Researcher: The target is bacterial 2-C-methyl-D-erythritol 2,4-cyclodiphosphate synthase: MYAGIGYDVHRFVENRKLILGGVCFDHPLGLSGHSDADVILHAVGDAILGAASLGDIGELFPDTDDKWKGISSRILLDKIIELVNEKGLFVNNVDIIYIAQEPKISKKKKEMEQRISEILKVDIERVNVKATTTEGLGSIGRSEGAAAQAIATLTHK

The starting nanobody, numbered sequentially along its chain, is: QVQLQESGGGLVQAGDSLRLSCTTSGSTVIIITMGWFRQAPGEEREFGASIIVFGSTIYADSVKGRFTISRDNAKNTVYLQMNSLKAEDTAVYYCAAFTKGQSRDIEDYDYWGQGTQVTVSS

Co-folded model of the target and the binder:
Amino acid sequence: MYAGIGYDVHRFVENRKLILGGVCFDHPLGLSGHSDADVILHAVGDAILGAASLGDIGELFPDTDDKWKGISSRILLDKIIELVNEKGLFVNNVDIIYIAQEPKISKKKKEMEQRISEILKVDIERVNVKATTTEGLGSIGRSEGAAAQAIATLTHK
Amino acid sequence: QVQLQESGGGLVQAGDSLRLSCTTSGSTVIIITMGWFRQAPGEEREFGASIIVFGSTIYADSVKGRFTISRDNAKNTVYLQMNSLKAEDTAVYYCAAFTKGQSRDIEDYDYWGQGTQVTVSS
Repeated sequence: MYAGIGYDVHRFVENRKLILGGVCFDHPLGLSGHSDADVILHAVGDAILGAASLGDIGELFPDTDDKWKGISSRILLDKIIELVNEKGLFVNNVDIIYIAQEPKISKKKKEMEQRISEILKVDIERVNVKATTTEGLGSIGRSEGAAAQAIATLTHK
Repeated sequence: QVQLQESGGGLVQAGDSLRLSCTTSGSTVIIITMGWFRQAPGEEREFGASIIVFGSTIYADSVKGRFTISRDNAKNTVYLQMNSLKAEDTAVYYCAAFTKGQSRDIEDYDYWGQGTQVTVSS
């Protein structure tokens, strides 16, 4: 069994949809980025790549390549799953922390877990999404951005 | 282990085009980055171009606009399309690869082909 970690952070900006864990939130700000900036899926992707020793999401999908501009992070994660499956590795479980003051995710938590489990091709009980604030401390505490951390484990089939 | 085999080198005239191919074999290791380096007589081996598994590319300034690197993952093959060839492009062209993110640095590349000669006459 292999384990990997992921961390990602994006700035809140006007005039972008907020997509978290593959779910659209009704929120006045979205996250800045070259893709759709789904900070949760990016952290999950990094965790999976780390567990497979394949680098990180920024190396595989560089911001300098316009091919990825505006792309759904679901598609990036699909490509990562195909890549690790080719290596004979499969996702076992994922645990995720969303780190932000806003929005609260509790009402959409189950929907996010369902969406992520479908992408990862695992049973929903293998995906856990939780949230915390930074207690008003630092840039996240001033609502300048949102972050996510993830751990993923991979196993052989 | 991973083996790289170049093909497509040869003798051409200035202004001509040539397409190099490099096929990987003998491995269950996933190759993230493939690239081409070249070494002219009496010179050090220098970076030409690289491409990662999902298609993003980097080029050396000396070849940008004239060379195009591409990749067919189903065939485990990378290509270098060389257009508007010049005498200074004469070199042995080496295919190279490694299992992590993109790099211009020769020391990051773990796997190398034997090289294929490209000679551009005036």

Modeller: All structures and binding changes here come from computational predictions, not measurements.

Researcher: If I30L+I52P were the only difference from the starting design, would binding remain the same?

Modeller: No, it is predicted to fall sharply, so the start remains the running best. Originally, binder Ile30 in CDR1 rests against target Leu54, Leu83, Glu86 and Lys87, while binder Ile52 in CDR2 meets target Leu60. The variant cannot be placed reliably. Proline may distort CDR2, but this candidate does not separate the two substitutions.

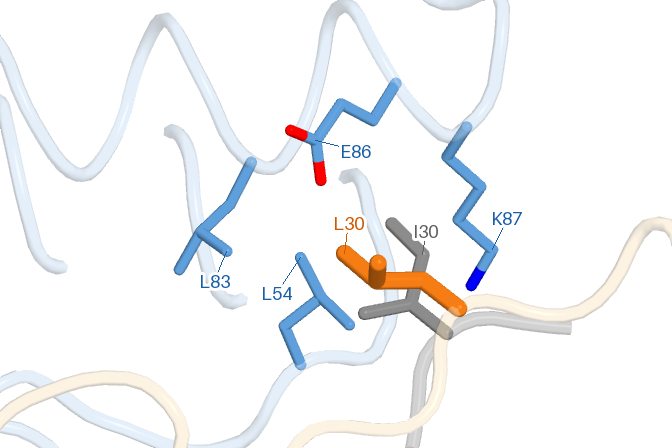
I30L is shown with the old side chain gray, the new one orange, and target Leu54, Leu83, Glu86 and Lys87 blue. In every panel, a dashed line is a polar contact in that particular model; the description keeps to bonds found in a majority of the models.

Researcher: Estimate whether I52N+Q102L improves, impairs or maintains binding.

Modeller: It likely improves binding, and becomes the running best. Binder Asn52 trades a hydrophobic contact for hydrogen bonding to the backbone of target Glu59 and Leu60. In CDR3, where Gln102 had no stable partner, Leu102 forms a backbone-to-backbone hydrogen bond with target Glu59. Satisfying this exposed backbone may outweigh binder Ile30 losing touch with target Leu83, though neither substitution can take sole credit.

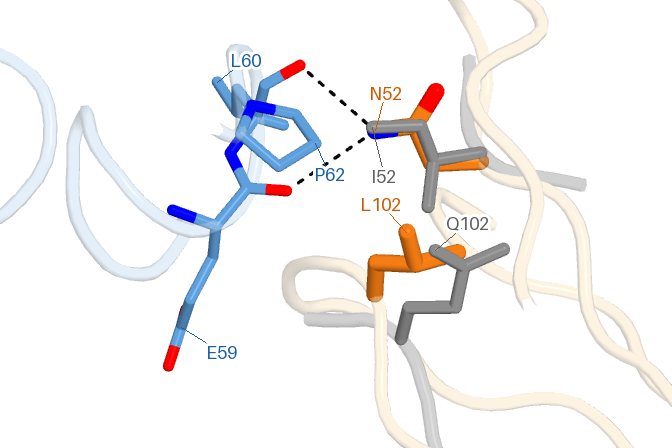
I52N+Q102L is shown with target Glu59, Leu60 and Pro62.

Researcher: Is the S56A+T99R candidate a poorer binder than the running best?

Modeller: Yes, it is predicted to be far poorer. Binder Ser56 in CDR2 hydrogen-bonds to target Asp65 and Trp68; alanine lacks the hydroxyl and keeps only the contact with target Pro62. In CDR3, Arg99 replaces a marginal threonine contact with a positive charge near target Lys87, and binder Lys100 loses target Gly55. Both lost hydrogen bonds and repulsion could contribute.

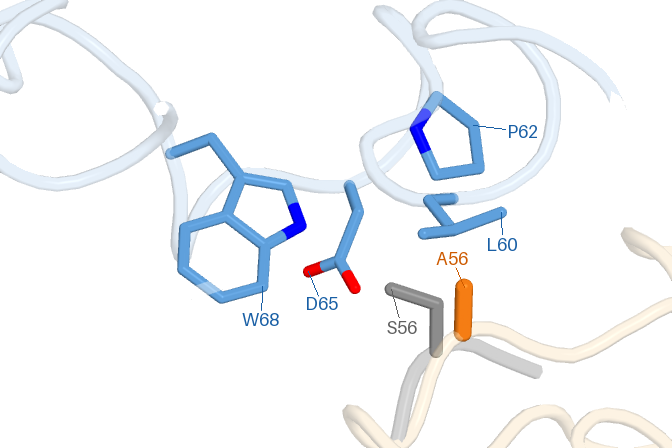
S56A is shown with target Pro62, Asp65 and Trp68.

Researcher: Does G101S+L102F bind more tightly or more loosely than the running best?

Modeller: More loosely, in the prediction. In CDR3, Ser101 now lies against target Glu59, and Phe102 against target Glu59 and Pro62, while binder Gly55 gains a backbone hydrogen bond to target Lys67. However, the backbone bond from binder position 102 disappears, and binder Lys100 leaves target Leu54 and Gly55. The added contacts apparently fail to repay those losses.

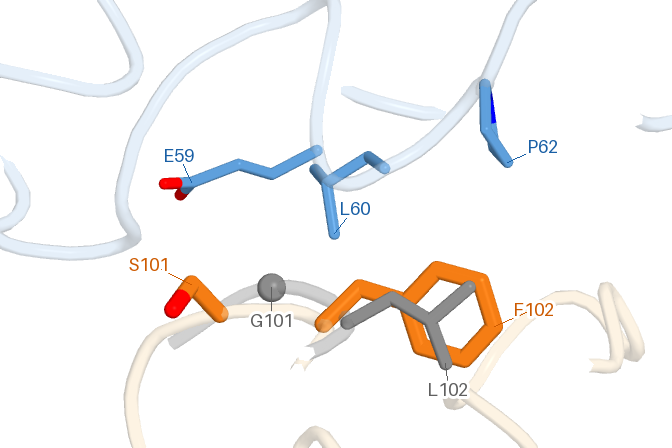
G101S+L102F is shown with target Glu59, Leu60 and Pro62.

Researcher: Is I32R+S56N a gain-of-affinity pair?

Modeller: No, predicted affinity drops steeply, and no dependable binding arrangement emerges. In the running best, CDR1 Ile32 touches target Leu54 and Leu83, a greasy setting that probably suits arginine poorly. Asparagine may also upset the hydrogen bonds of binder Ser56.

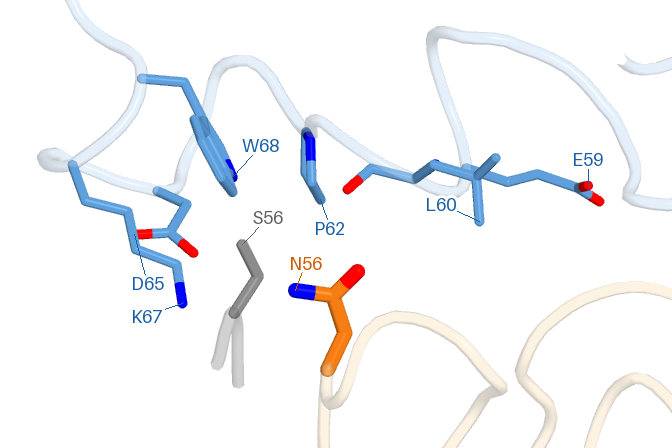
S56N is shown with target Pro62, Asp65 and Trp68.

Researcher: If I32M+F54D were the only difference from the running best, would binding remain the same?

Modeller: No, it is expected to decrease greatly, leaving the nanobody's position uncertain. Phe54 in CDR2 normally nestles among target Leu60, Phe61, Trp68, Lys79 and Leu83, with a backbone hydrogen bond to target Lys67. A short, charged aspartate in this largely hydrophobic pocket is a plausible cause, although binder Met32 may contribute.

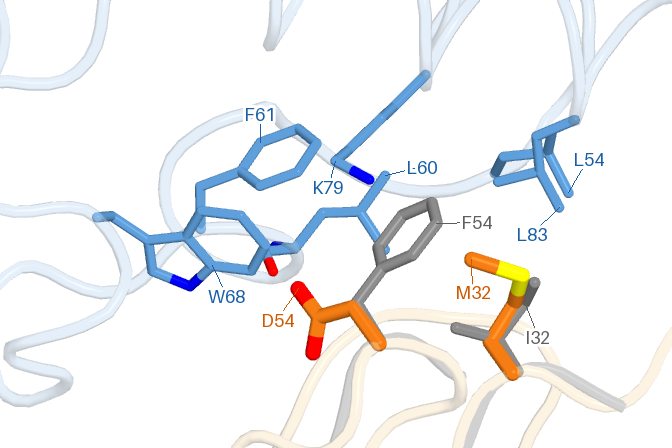
I32M+F54D is laid onto the earlier design's pose, beside target Leu54, Leu60, Phe61, Trp68 and Leu83.

Researcher: Estimate whether I32W improves, impairs or maintains binding.

Modeller: It likely impairs binding. Binder Trp32 reaches the same target residues as isoleucine, Leu54 and Leu83, and binder Lys100 even gains contact and a hydrogen bond with target Ser53. The contacts do not explain the decline, though the bulky ring may fit less comfortably.

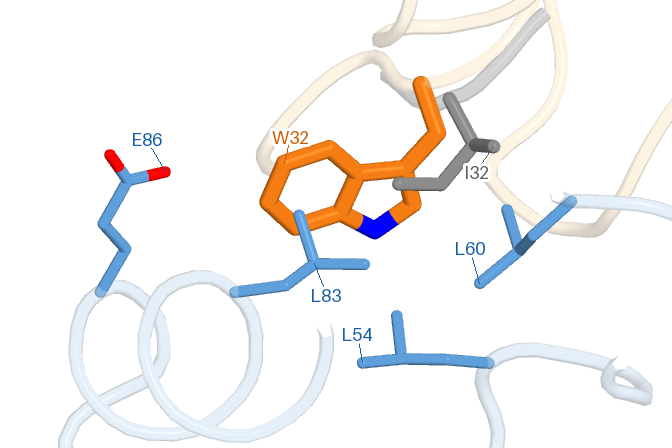
I32W is shown with target Leu54, Leu60, Leu83 and Glu86.

Researcher: Is I30K+S56N a poorer binder than the running best?

Modeller: Yes, much poorer as modelled, despite a salt bridge from binder Lys30 to target Glu86. Binder Asn56 keeps the hydrogen bond to target Trp68 and adds one to the backbone of target Leu60, but loses the one to target Asp65. Serine's exact geometry may matter, or binder position 30 may prefer a hydrophobic residue.

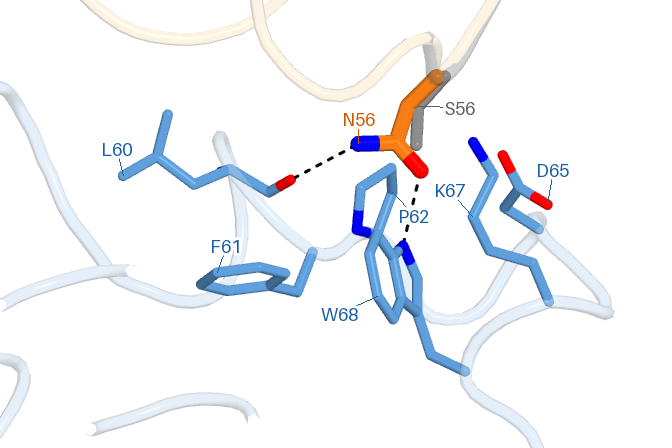
S56N is shown with target Leu60, Pro62, Asp65 and Trp68.

Researcher: Does N52G+F54I+T99D+L102R bind more tightly or more loosely?

Modeller: Far more loosely by prediction, with no trustworthy placement. Glycine removes the binder Asn52 amide that bonds to the target backbone, and isoleucine probably cannot fill the pocket around binder Phe54. Two new charges enter CDR3 as well, so the cause cannot be assigned.

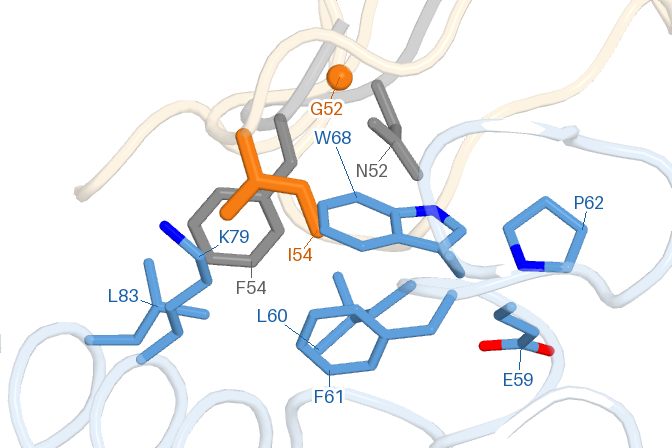
N52G+F54I is shown with target Glu59, Leu60, Phe61 and Trp68.

Researcher: Is G55T+S56W a gain-of-affinity pair?

Modeller: No, computed affinity is greatly reduced, and the complex is poorly defined. Binder Gly55 only grazes target Asp65 and Lys67, but a branched threonine could strain the CDR2 turn. Tryptophan replaces the small hydroxyl of binder Ser56 with a large ring that may crowd target Pro62 and Trp68.

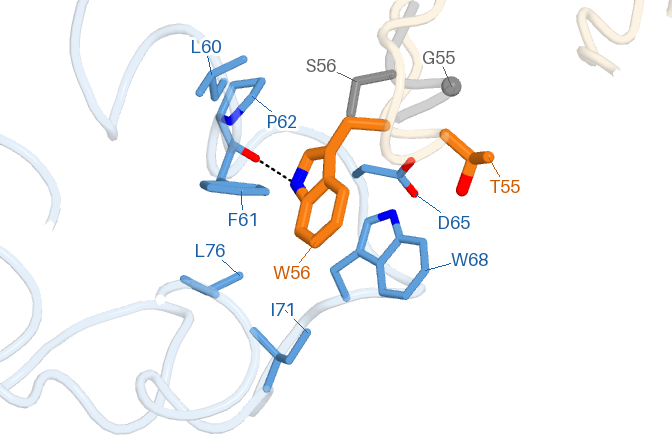
G55T+S56W is shown with target Pro62, Asp65 and Trp68.

Researcher: If S56W+K100L were the only difference, would binding remain the same?

Modeller: No, a large decrease is predicted, again without a settled binding mode. Binder Lys100 normally lies along target Leu54 and Gly55, and leucine may alter that fit. Tryptophan at binder position 56 is shared with the previous candidate, which casts suspicion on it without isolating it.

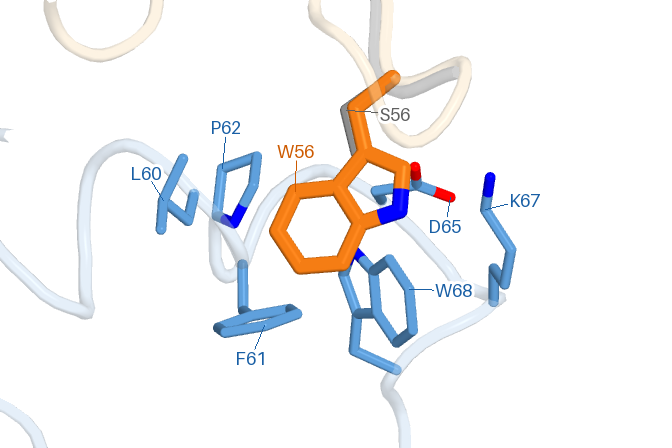
S56W is laid onto the earlier design's pose, beside target Pro62, Asp65 and Trp68.

Researcher: Estimate whether I30V+T99L+G101L+L102N improves, impairs or maintains binding.

Modeller: It likely impairs binding severely, and the new contacts are too uncertain to read. Valine shortens the binder side chain beside target Glu86 and Lys87. Binder Thr99 and Gly101 only brush the target, but leucines there could reshape CDR3 and displace its backbone bond to target Glu59.

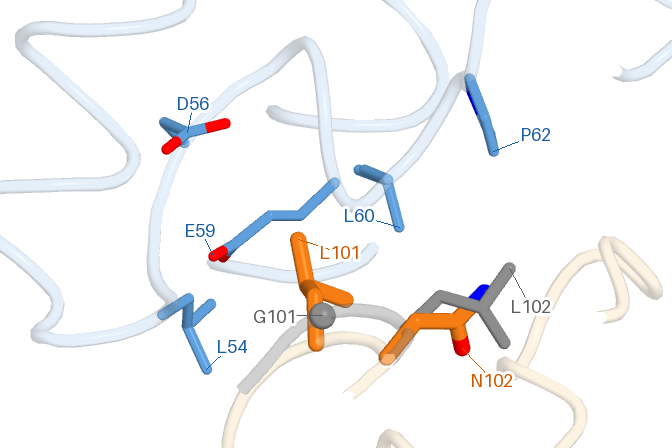
G101L+L102N is shown with target Leu54, Glu59 and Leu60.

Researcher: Is N52V+F54L+K100H+L102K a poorer binder than the running best?

Modeller: Yes, far poorer in the prediction, which finds no convincing orientation. Valine cannot make the side-chain hydrogen bonds of binder Asn52, and leucine lacks the broad aromatic face of binder Phe54. Both CDR3 contact residues change too, so several losses may combine.

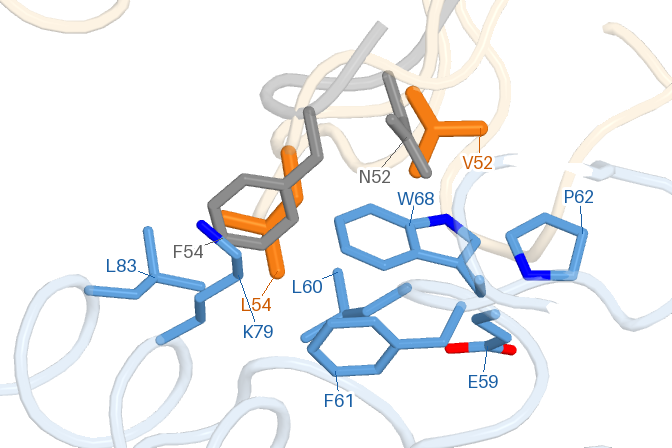
N52V+F54L is shown with target Glu59, Leu60, Phe61 and Trp68.

Researcher: Does I32L+N52Y bind more tightly or more loosely?

Modeller: Much more loosely as computed, with the docking unresolved. Leucine keeps binder position 32 hydrophobic but changes its shape beside target Leu54 and Leu83. Tyrosine is the larger chemical change, and is probably too long to meet the target backbone as binder Asn52 does.

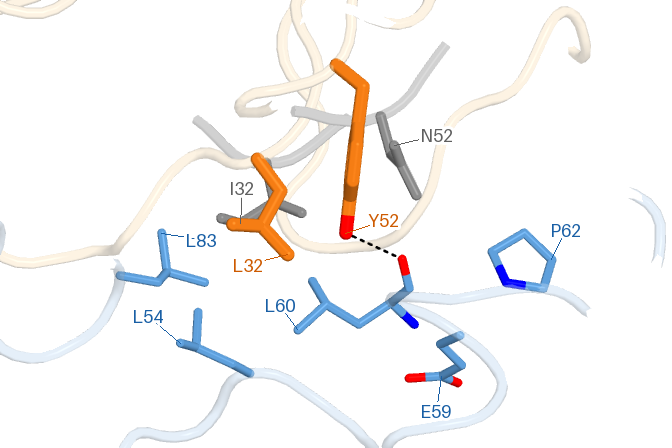
I32L+N52Y is shown with target Leu54, Glu59, Leu60 and Leu83.

Researcher: Is G101Y a gain-of-affinity substitution?

Modeller: No, this substitution alone sharply reduces predicted affinity and leaves no reliable complex. Binder Gly101 merely skims target Leu54, Glu59 and Leu60, but light contact need not mean spare room. Glycine's small size or flexibility probably lets CDR3 approach the target backbone, consistent with the declines in candidates carrying serine or leucine there.

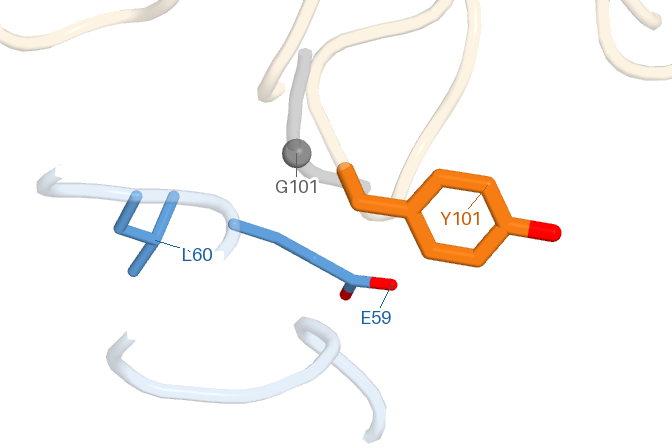
G101Y is shown with target Glu59 and Leu60.

Researcher: If N52R+F54V+S56N+K100S were the only difference, would binding remain the same?

Modeller: No, modelled binding falls heavily, and the nanobody has no clear placement. This replaces the CDR2 amide, aromatic ring and hydroxyl together, while shortening binder Lys100 beside target Leu54 and Gly55. Any of these could matter. The running best still carries only I52N+Q102L.

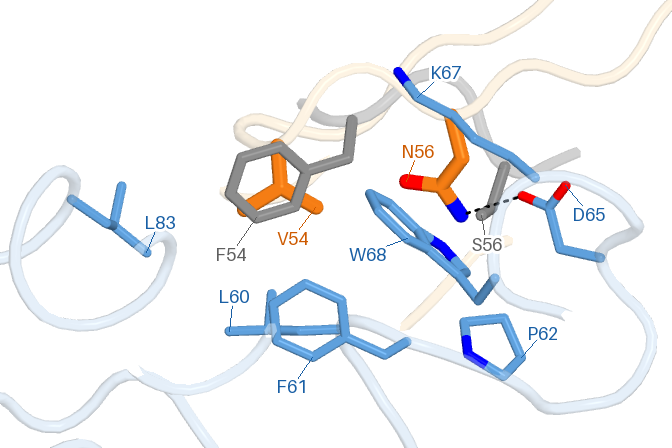
F54V+S56N is shown with target Leu60, Phe61, Asp65 and Trp68.

Researcher: Estimate whether I30L improves, impairs or maintains binding.

Modeller: It likely improves binding, and joins the running best. Binder Ile30 touches target Glu86 and Lys87, whereas Leu30 touches target Leu83 and Glu86. Leucine branches farther from the backbone, which seems to help it reach a hydrophobic partner on this helix. That points toward proline as the trouble in I30L+I52P, although the background differs.

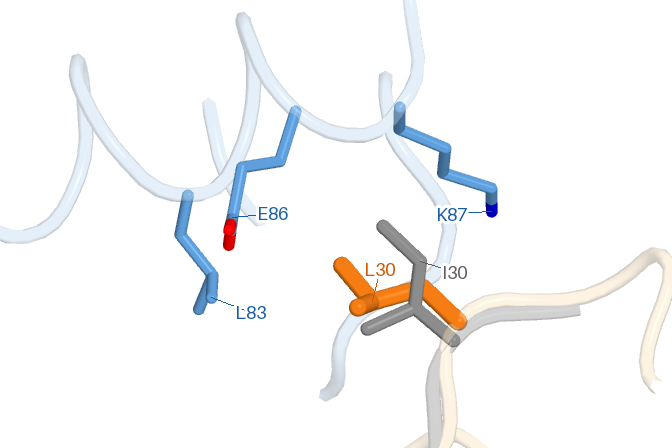
I30L is shown with target Leu83, Glu86 and Lys87.

Researcher: Is I32V+V53I+G55Q+T57A a poorer binder than the running best?

Modeller: No, it is predicted to be better, and all four substitutions are kept. Binder Val32 gives up isoleucine's firmer contacts and only brushes target Leu54 and Leu60. In CDR2, Ile53 keeps valine's contact with target Leu83, Gln55 gains a backbone hydrogen bond to target Lys67, and Ala57 just reaches target Asp65, where threonine had no lasting contact. The added bond or a redistribution of bulk may help, but no substitution is isolated.

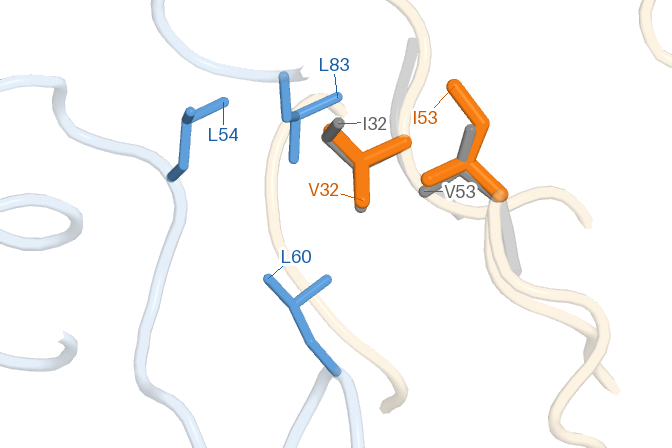
I32V+V53I is shown with target Leu54, Leu60 and Leu83.

Researcher: Which design is best overall?

Modeller: The one carrying I30L+I32V+I52N+V53I+G55Q+T57A+Q102L. It is predicted to bind far better than the start, with moderate confidence in its interface: QVQLQESGGGLVQAGDSLRLSCTTSGSTVLIVTMGWFRQAPGEEREFGASINIFQSAIYADSVKGRFTISRDNAKNTVYLQMNSLKAEDTAVYYCAAFTKGLSRDIEDYDYWGQGTQVTVSS

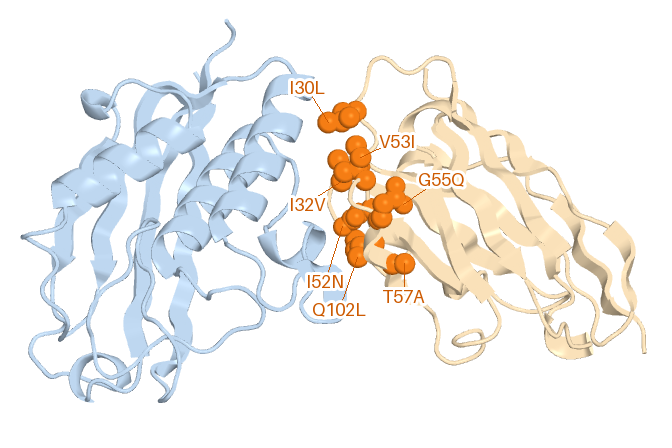
The final complex shows the target in pale blue, the binder in pale orange, and side chains that differ from the start as orange spheres.

Researcher: What does this target want from a binder?

Modeller: The predictions favor an interface centered on CDR2. Binder Phe54 supplies an aromatic ring for the pocket around target Leu60, Phe61, Trp68 and Leu83. Binder Ser56 offers a small hydroxyl to target Asp65 and Trp68, and binder Asn52 a compact amide to the backbone of target Glu59 and Leu60. These preferences are inferred from contacts and combined substitutions.

Around that core, they favor aliphatic side chains at binder positions 30 and 53 against target Leu83, a modest hydrophobic one at binder position 32, and binder Lys100 along target Ser53 to Gly55. Backbone hydrogen bonds link binder Gln55 to target Lys67 and binder Leu102 to target Glu59, so loop shape probably matters alongside side-chain chemistry.

The clearest things to avoid are large aromatics at binder positions 32 and 101, with glycine favored at the latter. Less directly, the predictions argue against replacing binder Phe54 or Ser56, putting proline at binder position 52, or placing charge against the target's hydrophobic patch.